The starting design was an antibody Fv set against an oxidoreductase from Coriobacteriia.

Starting design: VH: EVQLVESGGGLVQPGGSLRLSCAASGFTISDVYMHWVRQAPGKGLEWVASIDPKDGDTYYADSVKGRFTISADTSKNTAYLQMNSLRAEDTAVYYCARTEKLGGTELDYWGQGTLVTVSS VL: DIQMTQSPSSLSASVGDRVTITCRASQSDSYRVAWYQQKPGKAPKLLIYSTDNLQSGVPSRFSGSRSGTDFTLTISSLQPEDFATYYCQQHYDYLWTFGQGTKVEIK

Target sequence: MGYLGILVDVDYCTGCEACVLACQQEHGYTEREFGLKITKLGPLHIDEAKKDYQYDFIPQFTKWCDLCEERVGKGKQPTCVQHCQAQCLDWGRVEDLAKKVDREKQMIVAVKQA

Every structure and outcome described here was computed, and none was measured. Numbering runs sequentially along each chain, and binder residues are marked heavy or light.

The light chain supplied most of the interface. Light Y31 in CDR-L1, with light H91, D93 and Y94 in CDR-L3, lay along the target's K74 to Q77 stretch, where a helix gives way to a loop. Light R32 reached a target strand, forming a salt bridge with D90 and a hydrogen bond to the backbone of W91. Light Y49 and N53 rested against target D96, and light D52 paired with target K100. In CDR-H3, heavy E100 and E106 formed salt bridges with target R93, while heavy L102 touched target L4, E69, V72 and K112. This design was the first template.

The first variant carried three light mutations: Y to Q at position 31, R to M at position 32 and D to W at position 93. It ranked far lower, and the template stayed. The binder could not be placed reliably, so its new contacts were unknown. Methionine cannot replace the salt bridge to target D90, a plausible cost, though the other mutations may have mattered as much.

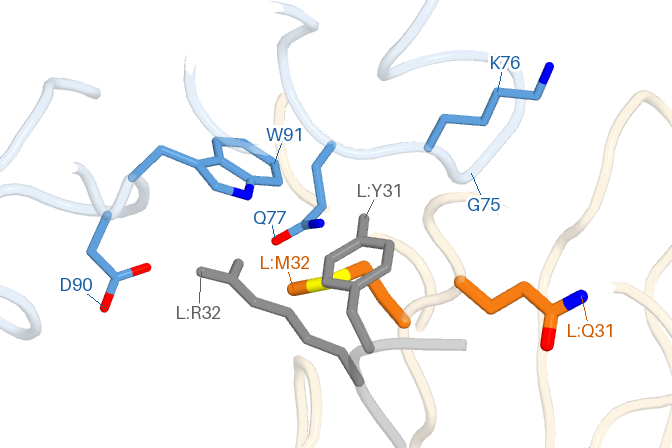
Light R to M at position 32 and Y to Q at position 31 near target K76, D90 and W91, with old side chains gray, new ones orange and target residues blue. Only one of the repeated predictions is pictured each time, with dashes for its possible hydrogen bonds; the text follows the consensus of the predictions, so the two can differ.

Heavy L to I at position 102 was paired with light Y to S at position 31. The prediction was about level, so neither was kept. Heavy I102 held on to target L4 and K112 but left E69 and V72. Light S31 gave up the tyrosine's contact with target W91 and made a backbone hydrogen bond with target G75, suggesting that the large ring was dispensable.

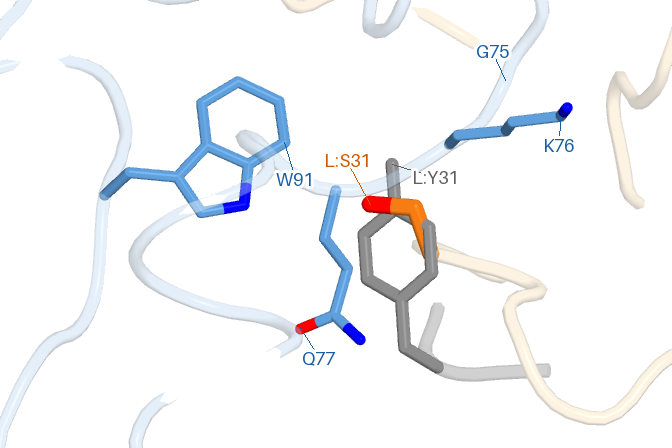
Light Y to S at position 31 beside target G75, K76, Q77 and W91.

The next variant combined heavy G to V at position 103 with light Y to S at position 31 and R to K at position 32. It came out ahead in the prediction and became the template. Where glycine had only grazed the surface, heavy V103 packed against target L4 and W91, a nonpolar patch suited to valine. Light S31 again bonded to the backbone of target G75, and neighbouring light D29 and S30 gained hydrogen bonds with target Q77. Light K32 preserved the arginine's links to target D90 and W91. Better packing and a closer-fitting CDR-L1 may both have contributed.

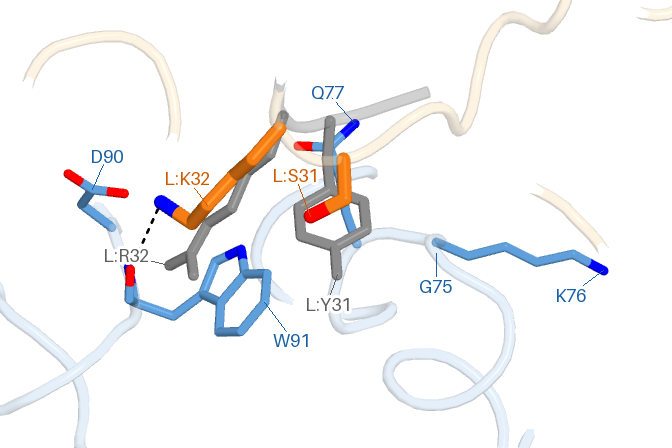
Light Y to S at position 31 and R to K at position 32 near target G75, D90 and W91, with the old binder laid onto the new pose.

Three light mutations followed: S to G at position 30, K to R at position 32 and N to R at position 53. The result was a large predicted loss, and they were dropped. No dependable pose emerged to explain it. In the template these positions had met target Q77, D90 and D96, respectively. Arginine at light 32 had been tolerated at the start, which cast some suspicion on the other mutations or on the combination.

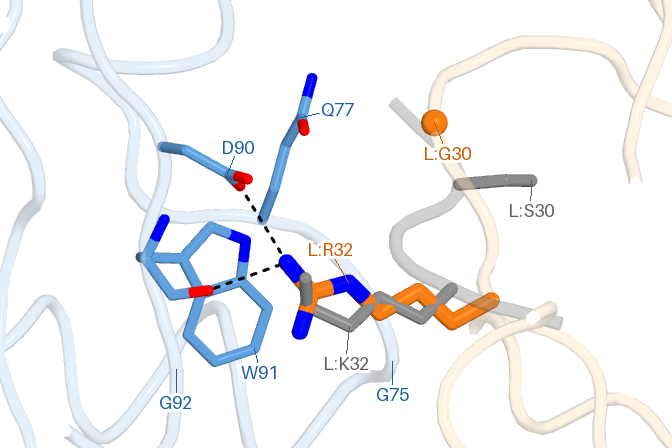
Light K to R at position 32 and S to G at position 30, with target Q77, D90 and W91.

Light S to H at position 28 and S to N at position 31 together ranked lower than the template. Light H28 remained at the fringe, near target Q82. Light N31 kept the backbone bond to target G75 and added hydrogen bonds to target W91 and the K76 backbone. The contacts looked richer and did not explain the loss.

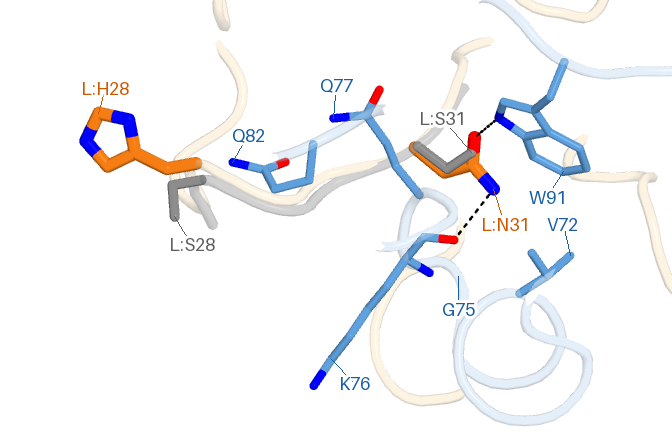
Light S to N at position 31 and S to H at position 28, with target G75, K76, Q82 and W91.

Another variant changed light S to T at position 28, S to A at position 30 and N to D at position 53. It came out behind in the prediction and was set aside. Light D53 gained a salt bridge with target K100 but put a negative charge against target D96, where the asparagine had been neutral. Light positions 29 and 30 also lost their hydrogen bonds with target Q77. Either repulsion or the loosened loop could have outweighed the new bridge.

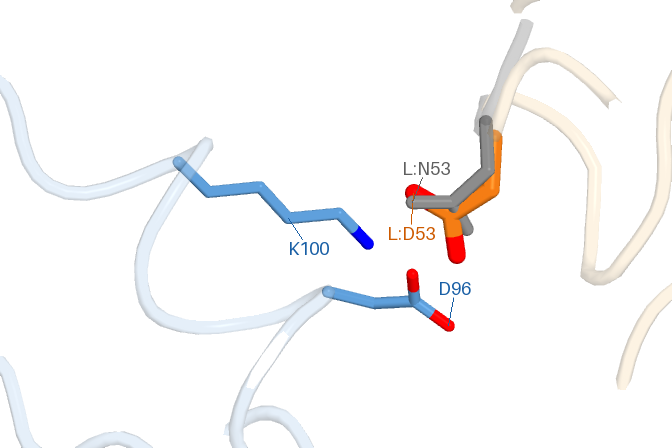
Light N to D at position 53 beside target D96 and K100.

Heavy V to I at position 103 came with light D to W at position 52 and H to T at position 91. This set was expected to reduce affinity sharply and was discarded. Its placement was too uncertain to read. Tryptophan necessarily removed the charge that paired with target K100, while the other mutations may have disturbed packing against target L4, W91 and K74.

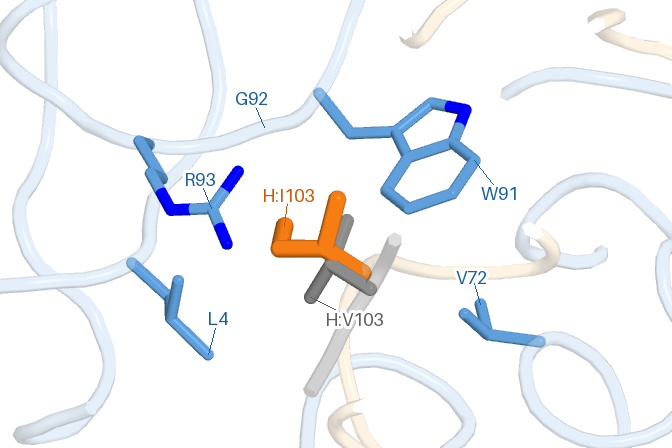
Heavy V to I at position 103 near target L4, V72 and W91.

The light chain then received Y to L at position 49, D to A at position 52 and D to S at position 93. The variant fell far behind the template in the prediction, and no trustworthy complex was obtained. Leucine lacks the hydroxyl for bonding to target D96, and alanine cannot pair with target K100, so a weakened hold on that helix was a reasonable inference.

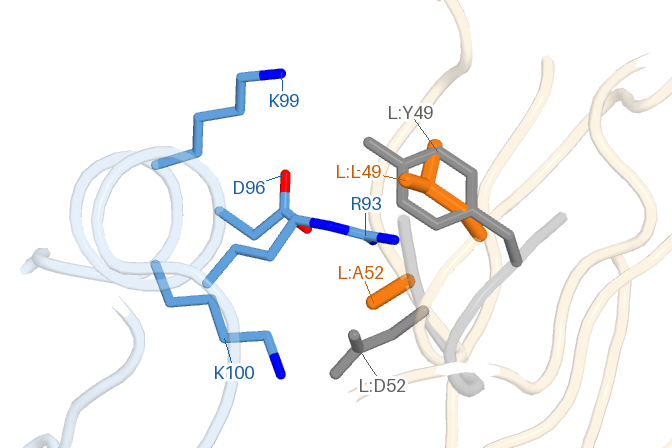
Light Y to L at position 49 and D to A at position 52, with target R93, D96 and K100.

Light D to F at position 29 and S to E at position 31 gave a large predicted loss, leaving the template unchanged. Light F29 only brushed the target and lacked the aspartate's backbone bond with target Q77, while light E31 lost the bond with target G75. Hydrogen bonds from light S30 and K32 disappeared too. The larger side chains seemed to keep CDR-L1 from lying close enough for backbone pairing.

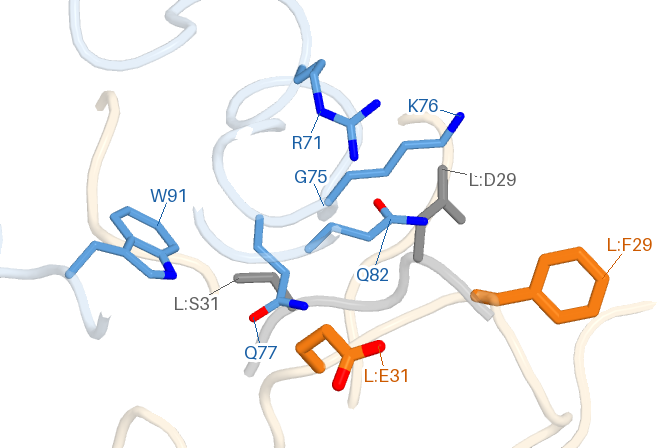
Light S to E at position 31 and D to F at position 29, with target R71, G75, K76 and Q77.

Heavy L to I at position 102 returned, now with light S to T at position 28 and N to Q at position 53. The variant ranked higher, and all three mutations entered the template. Heavy I102 added packing against target L4 to the leucine's contact with target A114. Light T28 stayed peripheral, and light Q53 remained a neutral amide against target D96. The nonpolar contact may have helped, but no variant isolated it, and the same isoleucine had earlier been part of a level result.

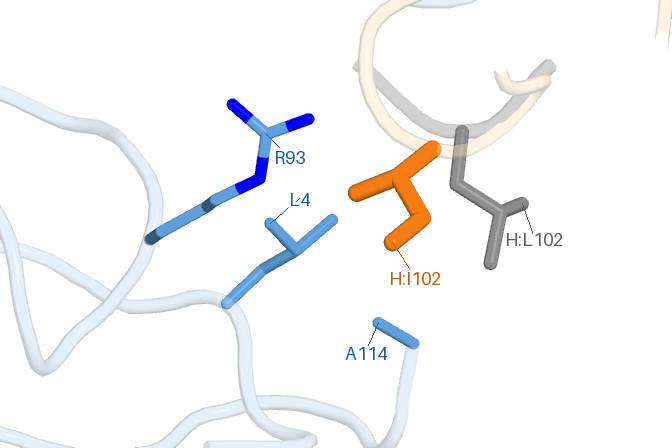
Heavy L to I at position 102 near target L4, R93 and A114.

On this template, light S to R at position 30, S to A at position 31 and Y to F at position 92 ranked far lower and were not retained. Light A31 still touched target K76, Q77 and W91, but lacked the hydrogen bonds that serine now made with target G75 and W91. Light R30 lost the bond to target Q77, and a salt bridge present in the template between light D29 and target R71 broke. Light F92 met target K76 as tyrosine had. The trouble therefore seemed to lie in CDR-L1, perhaps partly from adding arginine near a positively charged surface.

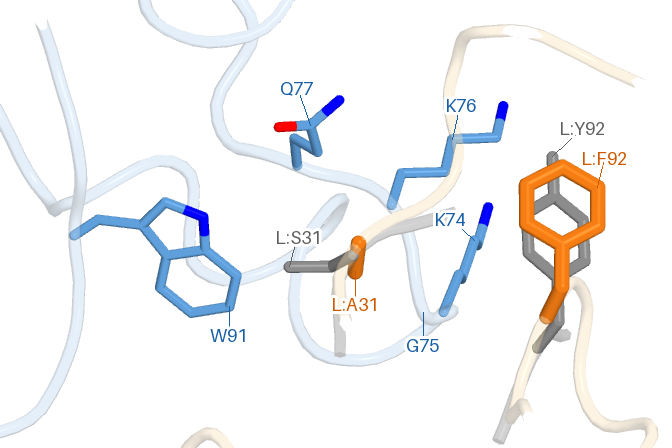
Light S to A at position 31 and Y to F at position 92, with target G75, K76 and W91.

Next came light K to F at position 32, Y to R at position 49 and Y to L at position 92. They were expected to reduce affinity, so the template stood. Light F32 still lay against target W91 but could supply neither the bond to its backbone nor the salt bridge to target D90. Light R49 paired with target D96 at the price of approaching target R93 and K99, both positive. Light L92 kept the contact with target K76. Poorer charge matching was a likely cause.

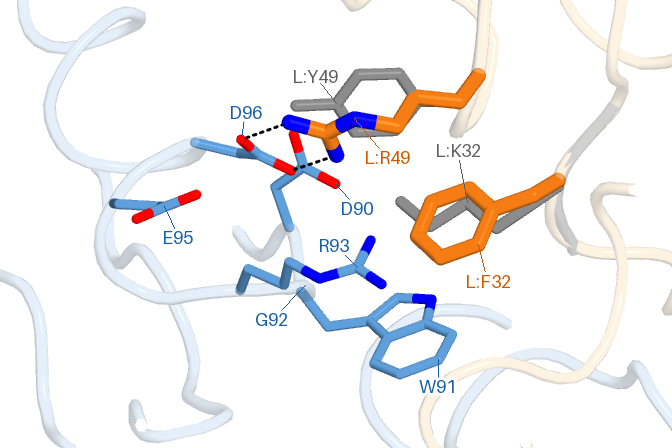
Light Y to R at position 49 and K to F at position 32, with target D90, W91, R93 and D96.

One variant restored three starting residues: heavy V to G at position 103, and light S to Y at position 31 and Q to N at position 53. A large predicted loss followed, and the reversions were dropped. There was no reliable pose to inspect. Glycine removed the side chain that had met target W91, and tyrosine may have crowded the target's G75 loop. All three had been tolerated at the start, so their effect apparently depended on the surrounding sequence.

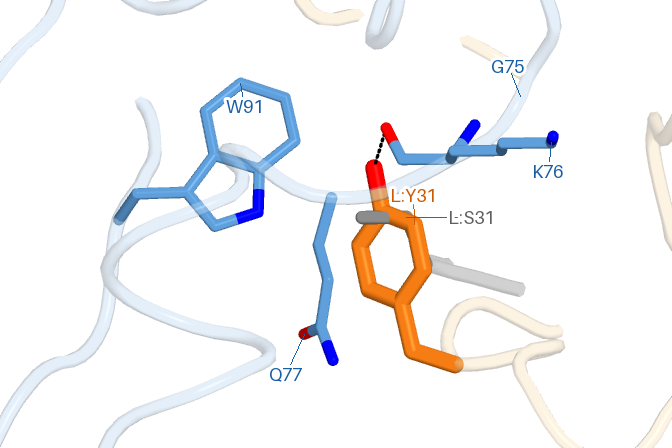
Light S to Y at position 31 beside target G75, K76, Q77 and W91.

Heavy V to T at position 103, with light Q to Y at position 53 and H to S at position 91, came out far behind the template in the prediction. Light Y53 spread from target D96 onto K99 and K100. However, heavy T103 traded target W91 for L4, light S91 scarcely reached target K74, and CDR-L1 lost contacts with target R71 and Q77. Broader contact on the helix did not appear to compensate for these losses.

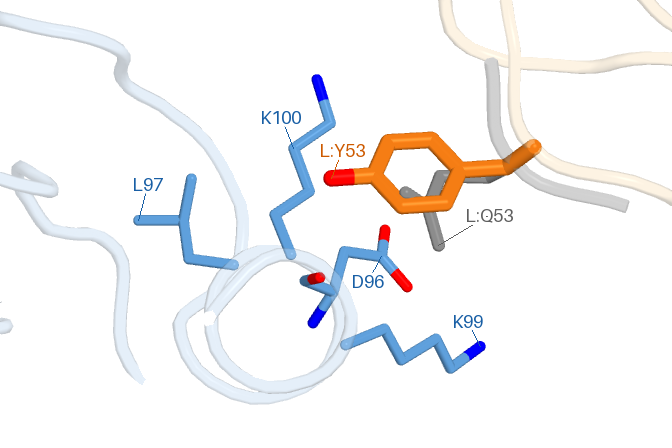
Light Q to Y at position 53 near target D96, K99 and K100.

Light S to G at position 31 was combined with light H to Q at position 91. The pair brought a predicted gain and was carried forward. Light G31 shed the serine's side-chain contacts yet kept the backbone bond with target G75. Light Q91 still lay against target K74 and added a hydrogen bond to the backbone of target G73, which light Y94 now touched as well. A flexible amide suits exposed backbone, and glycine may have eased the approach, though their effects were not separated.

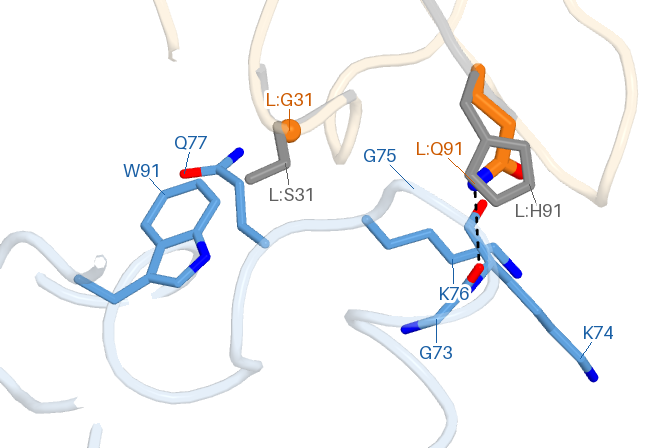
Light S to G at position 31 and H to Q at position 91, with target G73, K74, G75 and W91.

Light S to N at position 30, G to Y at position 31 and Q to H at position 91 ranked far lower, and the template was kept. The binding geometry could not be resolved with confidence. Histidine had not shown the bond to target G73, and tyrosine returned bulk beside target G75, so either could have contributed.

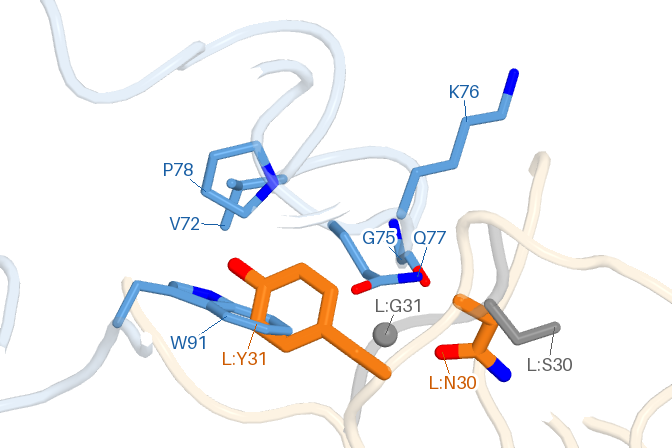
Light G to Y at position 31 and S to N at position 30 near target G75, Q77 and W91, with the variant laid onto the earlier design's pose.

The best design overall was the template that introduced light G31 and Q91. It also carried heavy I102 and V103 and light T28, K32 and Q53. It ranked far higher than the start, and its interface was predicted with confidence.

Final design: VH: EVQLVESGGGLVQPGGSLRLSCAASGFTISDVYMHWVRQAPGKGLEWVASIDPKDGDTYYADSVKGRFTISADTSKNTAYLQMNSLRAEDTAVYYCARTEKIVGTELDYWGQGTLVTVSS VL: DIQMTQSPSSLSASVGDRVTITCRASQTDSGKVAWYQQKPGKAPKLLIYSTDQLQSGVPSRFSGSRSGTDFTLTISSLQPEDFATYYCQQQYDYLWTFGQGTKVEIK

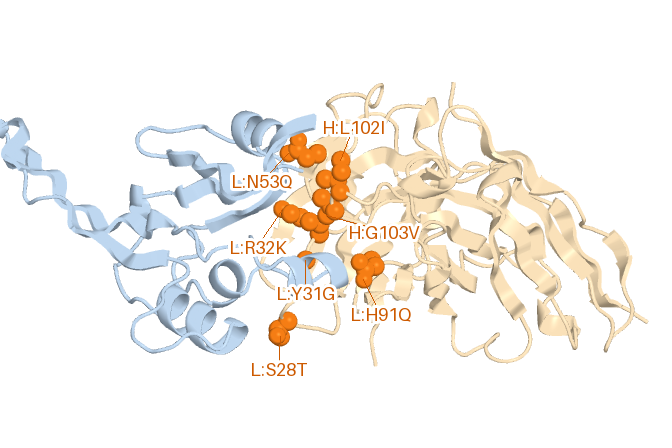
The whole final complex, with the target pale blue, the binder pale orange and side chains that differ from the start as orange spheres.

Against this target, the predictions favored a light chain that followed the backbone from target G73 to Q77. That meant G or S at light 31, where the bond to target G75 survived, and Q at light 91 to reach target G73. Acidic light D29 and D93 combined backbone bonds with salt bridges to target R71 and K76, while light Y92 and Y94 lay against target K76 and K74. Elsewhere the favored pattern was a positive K at light 32 for target D90, a negative D at light 52 for target K100, and Y at light 49 with a neutral amide at light 53 for target D96. Branched nonpolar residues were preferred at heavy 102 and 103, near target L4, although only heavy I102 figured among the final contacts.

Because mutations came in groups, these preferences remained inferences. The predictions disfavored variants that added bulk at light 29 to 31, removed the charges at light 32 or 52, or placed like charges beside target R93, D96 and K99. Added side-chain contacts did not rescue variants that lost backbone hydrogen bonds to the target loop.